# Minibinder variants against a RelE/ParE family toxin

The target is a type II toxin-antitoxin system RelE/ParE family toxin from Actinomycetes.

Target sequence: MSWAVRYAPRAAKALRKLDKPVARRVTDAMHRLAEREDPASACKALSGPLVGMWRLRVGDYRVIMDIRRSELIIIALDVGHRSTAYDD

Starting binder sequence: GPPEKPPEEMTPEERAEDYGLPKDPELQRLVNESGDKIIALWAKLNLSDKVFKKWIKALERPDFTIEEAKKLLAEVEEVEEEAKKAAQ

Folding the sequences together gives this model.
């Protein structure tokens, strides 16, 4: 059983602004995450205004995502550098 | 100020709208497949920035129809197949 990966428009725009090798590392990490039986187990649960969402670390970048178990879909919502507000 | 609705109290439809995902399951599936392929093509297989931006903007449209999504996915799959042949 495998999960589908989706990039919401904000995440897609963020990926476009990265150097392509960096964007490739992020997309590869997302595909590996989607191969897991439980993707959330490899992510950090977020708190505060982002409670209910998850964070994956990829080098200096963080992917904020919604993980929908009933649909078997991982939705990348935003991608940011660790120097942004997504680092705890 | 008054409390905002926490993410865990949001329906899947409410979360999808916040991030530009369509509510219709068939349309969302088509958008999901297209988005993943477009990102991979751009990151790994030298899809031009112009074509990438055009395709991602189409996926963001709130009035994007299932017919338009099927046509877009077919276009993306055609480019994907040609790019994979050239990479092998």

All structures and mutation effects described here come from computation, with no experimental measurement.

## Binder helix 3 and the loop after helix 1

The binder variant D49→S/F52→W is predicted to bind worse than the starting design, which is the reference until a better variant replaces it. In helix 3, F52 rests against target R16, while D49 only grazes target K20. The variant cannot be placed reliably on the target. Losing an acid near these basic residues could matter, as could the bulk of tryptophan.

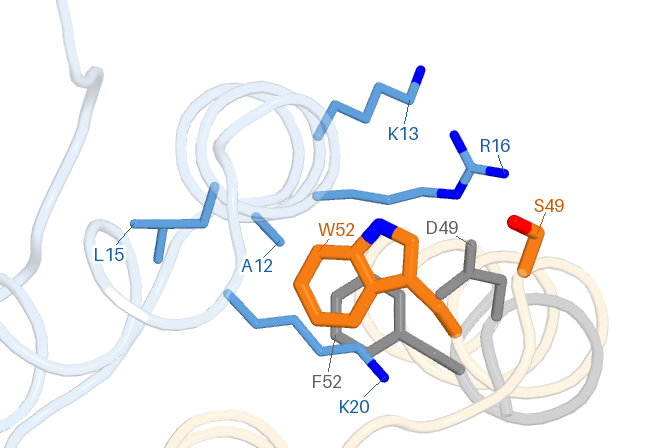
D49→S/F52→W overlaid on the reference pose, with old side chains gray, new ones orange and target A12, K13, L15, R16 and K20 blue. Dashes in these pictures mark polar contacts in a single prediction; only those that persist from model to model count as bonds in the text.

At the same positions, D49→Q/F52→V is predicted to weaken binding. Its pose is also uncertain. Valine may be too short to replace the ring against target R16, but both variants also remove the charge of D49, so neither position can be blamed alone.

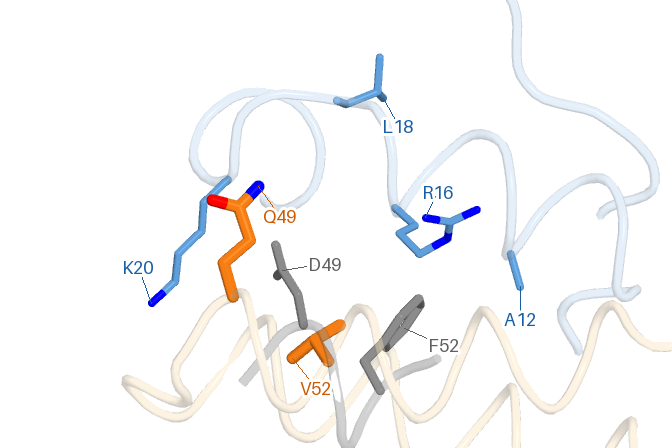
D49→Q/F52→V with target A12, R16, L18 and K20.

G20→Y/K53→Y is predicted to be tolerated, with no clear gain, and is not carried forward. Loop residue G20 hardly reaches target P9, whereas Y20 meets target A8 and I75 and makes a backbone hydrogen bond with target R6. Y53 lies against target R16, where lysine had put a like charge. However, the binder shifts: its P6 and P7 gain contacts, while Y19 leaves target M53 and L77, and N32 loses its packing against target R6. The gains and losses may cancel.

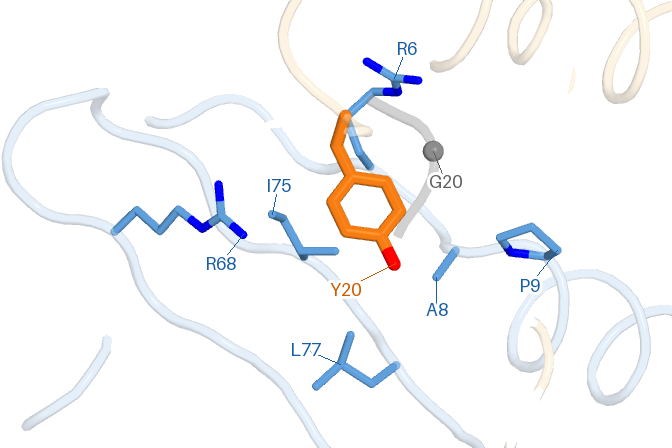
G20→Y near target R6, A8, P9 and I75, with the old binder overlaid on the new pose.

## Binder helices 2 and 3

D36→Y is predicted to strengthen binding and becomes the reference. In helix 2, the aspartate touches target H31 and hydrogen-bonds to it. Tyrosine keeps both interactions and also spreads over target V5, R6 and Y7. Elsewhere, binder Y19, E33 and L59 pick up target R10, R6 and P9, respectively. The broader contact surface plausibly accounts for the gain.

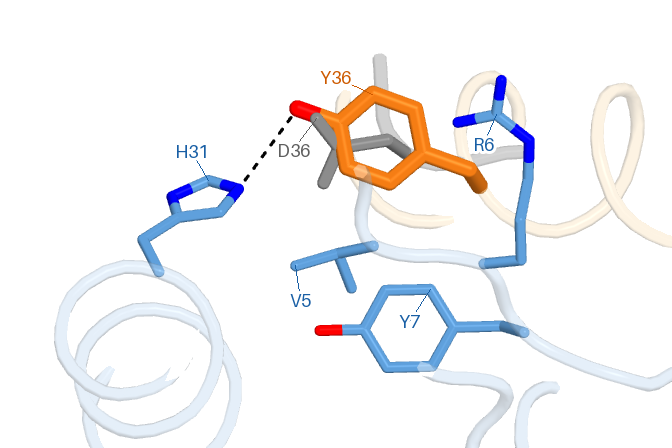
D36→Y with target V5, R6, Y7 and H31.

V31→M/N32→Y is far inferior by the score. In the reference, these helix 2 neighbours sit against target P9 and R6, respectively. No dependable pose emerges once both are enlarged, which may mean that space here is limited.

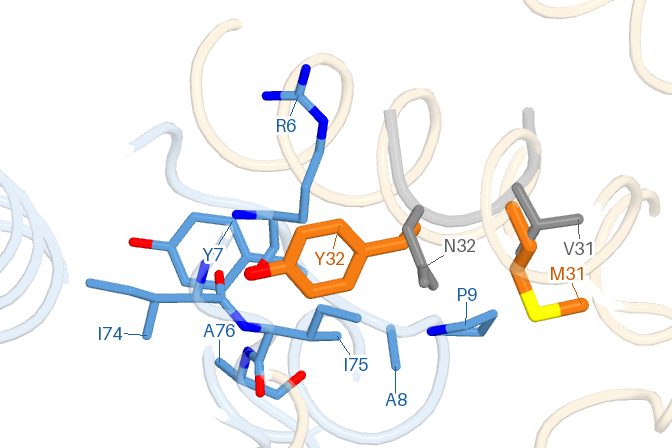
V31→M/N32→Y overlaid on the reference pose, near target R6, Y7, A8, P9 and I75.

In helix 3, F52→L/I56→A is predicted to be very damaging. F52 covers target A12 and R16, and I56 lightly brushes target P9, A12 and K13. Both mutations take hydrophobic surface away from this target helix. That is a likely cause, although the variant's placement is too uncertain to show it.

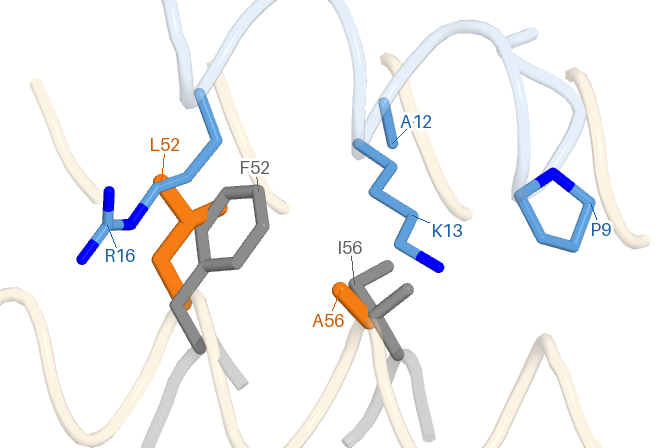
F52→L/I56→A overlaid on the reference pose, beside target P9, A12, K13 and R16.

With Y36→G/I39→L, the design is predicted to bind better, and both mutations enter the reference. Glycine gives up the tyrosine's contacts except for a faint touch on target Y7. L39 retains the isoleucine's contacts with target Y7, A12 and L15 and adds T27. Binder N32 gains a backbone-to-backbone hydrogen bond with target Y7, and K44 and I56 reach target R24 and K13, while E33 and W42 lose target R6 and L15. Helix 2 may seat itself better with this combination. Neither mutation can take sole credit, but the Y36 ring is evidently dispensable.

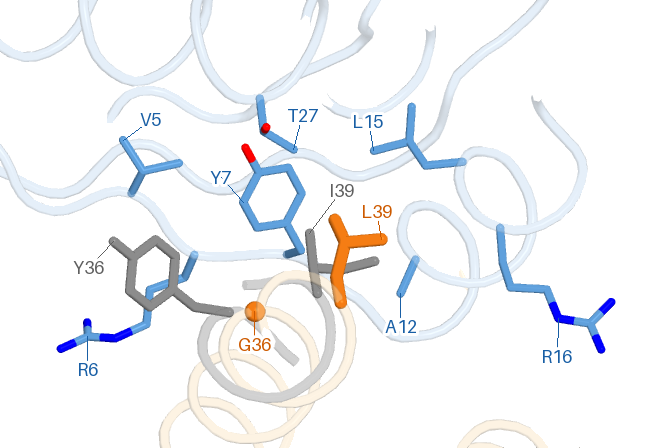
Y36→G/I39→L with target V5, R6, Y7, A12, L15 and T27.

W42→Q/I56→Y is predicted to weaken binding greatly. W42 lies across target R16, K20 and A23, with a backbone hydrogen bond to K20, and I56 meets target P9 and K13. The variant has no trustworthy pose. Glutamine lacks the broad face of tryptophan and tyrosine may crowd position 56, so either could be responsible.

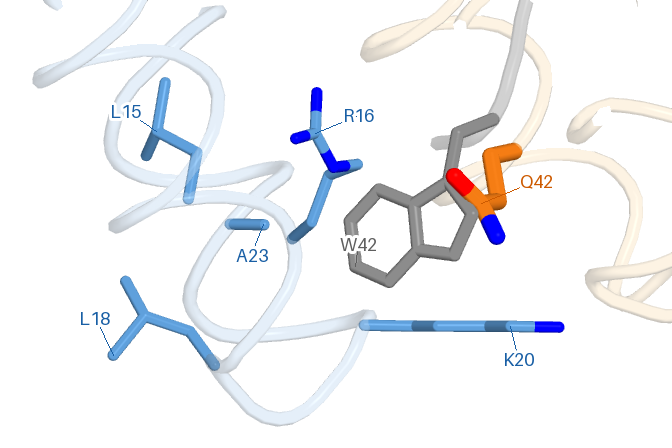
W42→Q with target L15, R16, L18, K20 and A23.

The variant G35→K/L39→V is predicted to bind much worse. G35 in helix 2 just reaches target Y7 and A12, beside the patch that L39 occupies. A long, charged lysine might not fit there, and valine shortens the side chain at 39. With no reliable model of the complex, the two effects remain unresolved in this variant.

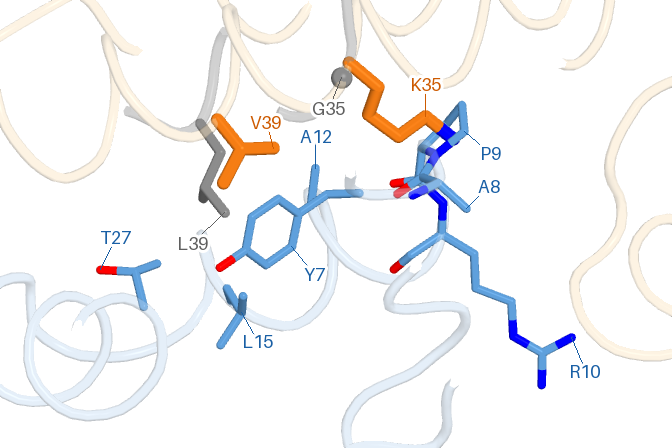
G35→K/L39→V overlaid on the reference pose, near target Y7, A8, A12, L15 and T27.

## Around target A8 and P9

The loop mutation L21→F is far inferior by the score. Leucine nestles against target A8, and the phenylalanine variant cannot be positioned with confidence. Both side chains are hydrophobic, so the problem is probably size or shape.

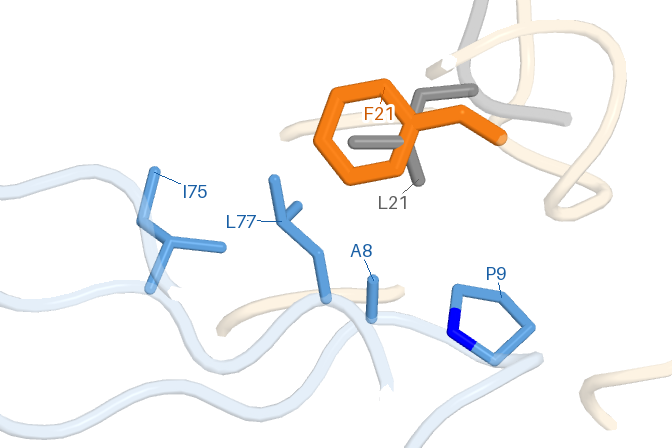
L21→F with target A8, P9, I75 and L77.

L21→W is predicted to be severely damaging as well. Replacing the leucine next to target A8 again leaves the pose unresolved. Together, the two variants suggest that this site has little room for a rigid aromatic ring, and L21 stays.

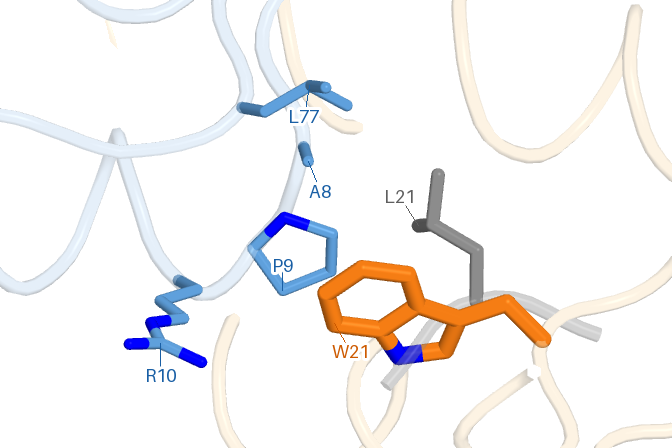
L21→W overlaid on the reference pose, near target A8, P9, R10 and L77.

N32→L is predicted to strengthen binding greatly and is carried forward. The asparagine in helix 2 contacts target R6 and I75, and its backbone hydrogen-bonds to that of target Y7. Leucine keeps R6 and I75 and adds A8, although the hydrogen bond is no longer seen. Alanine, isoleucine and the aliphatic stem of arginine offer a largely nonpolar surface, which probably suits leucine better than an amide that is costly to strip of water.

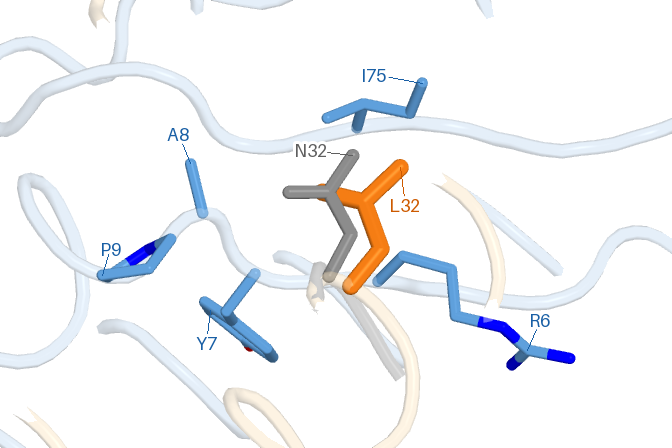
N32→L with target R6, Y7, A8, P9 and I75.

One position earlier, V31→L is predicted to weaken binding sharply. Valine sits against target P9, but leucine makes no consistent target contact. Binder I56 also loses P9, and a new backbone hydrogen bond between binder D18 and target R10 does not compensate. The compact, β-branched valine seems to allow a fit around the proline that leucine disturbs.

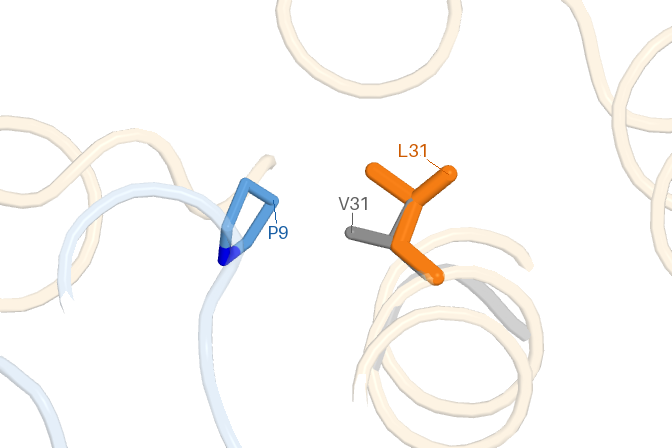
V31→L with target P9.

## Along the target's helical face

W42→Y is predicted to bind far worse than the reference. Here the tryptophan spans target L15, R16, K20 and A23, with a backbone hydrogen bond to K20. Tyrosine still touches R16 and K20 and hydrogen-bonds to the R16 backbone, but misses L15 and A23. Binder D49 also loses contact with target R16. An aromatic ring alone is apparently not enough, and the breadth of the indole seems to matter.

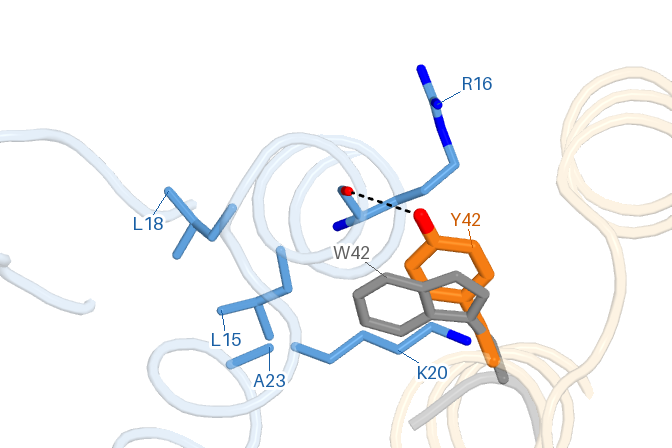
W42→Y with target L15, R16, L18, K20 and A23.

On its own, L39→V is about level with the reference by the score, and leucine is retained. Valine holds target Y7, A12 and L15 but not T27. Meanwhile, binder I56 gains target A12 and D49 loses target R16. This tolerance points to lysine as the likelier problem in G35→K/L39→V, although that variant comes from an earlier reference.

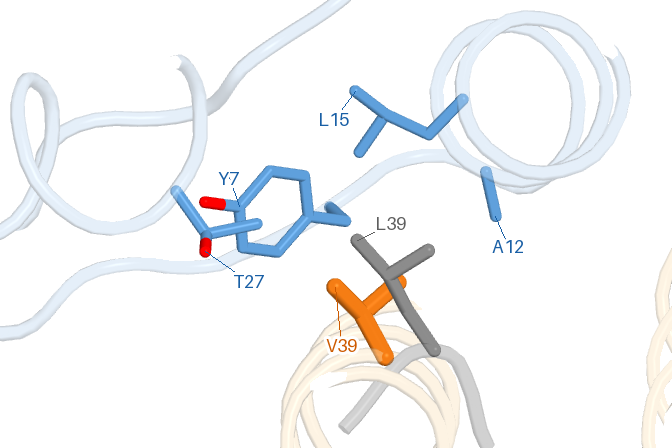
L39→V with target Y7, A12, L15 and T27.

I56→V is inferior by the score. Both side chains reach from helix 3 to target P9 and K13, so the contacts do not explain the difference. The missing methyl group may simply leave a looser fit.

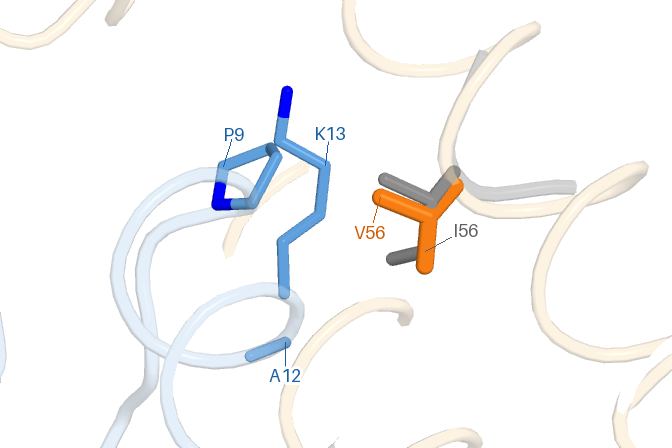
I56→V with target P9, A12 and K13.

## The binder's N-terminal region and helix 2

D18→K/A40→M is predicted to be advantageous and becomes the reference. In helix 1, D18 only skims target R10, whereas K18 makes a backbone hydrogen bond with it. In helix 2, A40 has no stable partner, but the longer, flexible methionine reaches target T27 and H31. Binder E9 also gains target V51. The extra packing is a plausible source of the gain, but the two mutations are not assessed separately.

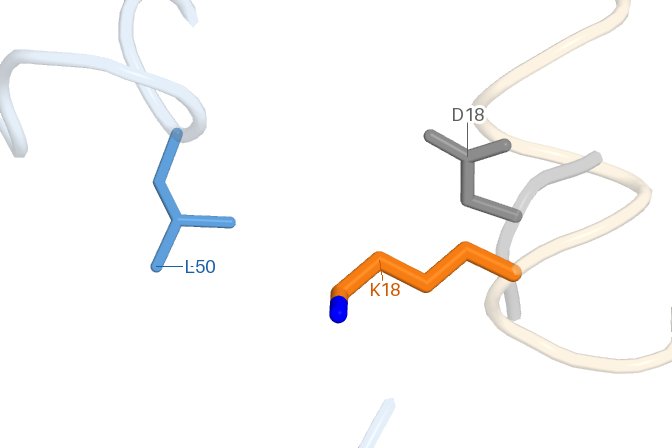
D18→K with target L50.

M10→L/W42→L is predicted to bind much worse and is not kept. Loop residue M10 marginally contacts target P49, L50 and M53, while L10 meets target R68 in a shifted pose. L42 keeps target K20 and A23, adds R24 and moves its backbone hydrogen bond there, but leaves L15 and R16. Binder N46 gains a hydrogen bond to target K20, yet binder E9 and R15 lose their packing against target V51 and M53, and K18 loses its bond to target R10. The result fits the other W42 replacements, though M10→L may contribute.

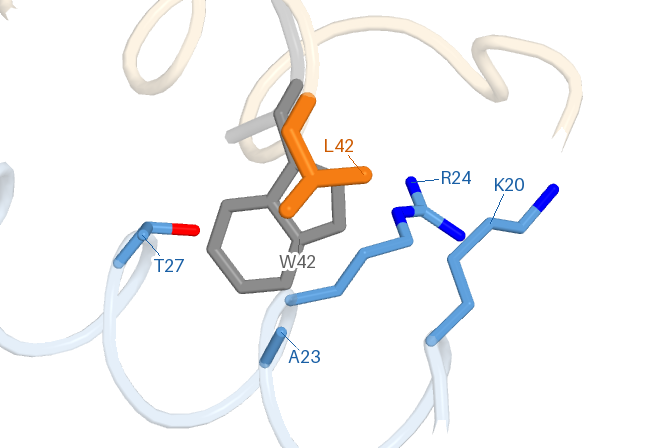
W42→L near target K20, A23, R24 and T27, with the old binder overlaid on the new pose.

## The whole interface

The best design overall carries D18→K/N32→L/D36→G/I39→L/A40→M. It is predicted to bind far better than the starting design, and its interface is modelled with confidence.

Final binder sequence: GPPEKPPEEMTPEERAEKYGLPKDPELQRLVLESGGKILMLWAKLNLSDKVFKKWIKALERPDFTIEEAKKLLAEVEEVEEEAKKAAQ

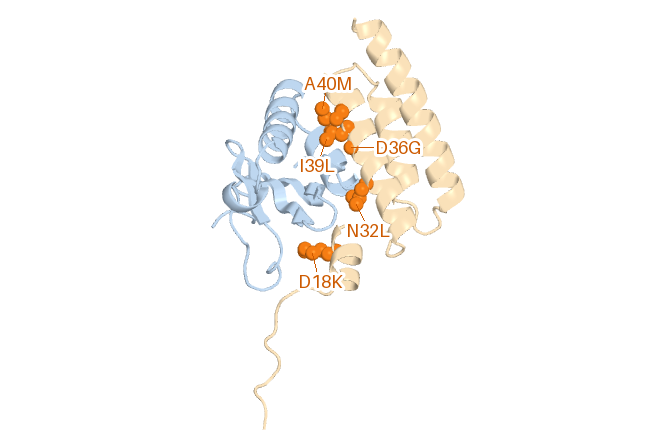
The final complex, with the target pale blue, the binder pale orange and side chains that differ from the start as orange spheres.

The predictions favor a closely fitted hydrophobic face on binder helix 2. The clearest preferences are leucine at 32 against target R6, A8 and I75, valine at 31 against target P9, and tryptophan at 42 across target L15, R16, K20 and A23. Position 39 accepts leucine or valine. Glycine at 36 is favored together with L39, and methionine at 40 together with K18.

Outside helix 2, the favored design keeps L21 against target A8, and F52 and I56 along the target helix from P9 to R16. Salt bridges accompany this packing, linking binder R15, K44, D49 and E60 to target D66, D28, R16 and K13, respectively, though no variant isolates their value.

The predictions argue against large aromatic rings at binder position 21, a longer side chain at 31 and smaller ones at 42 or 56. Less directly, they disfavor lysine at 35 and replacing F52. An added hydrogen bond does not appear to make up for lost hydrophobic fit on this target.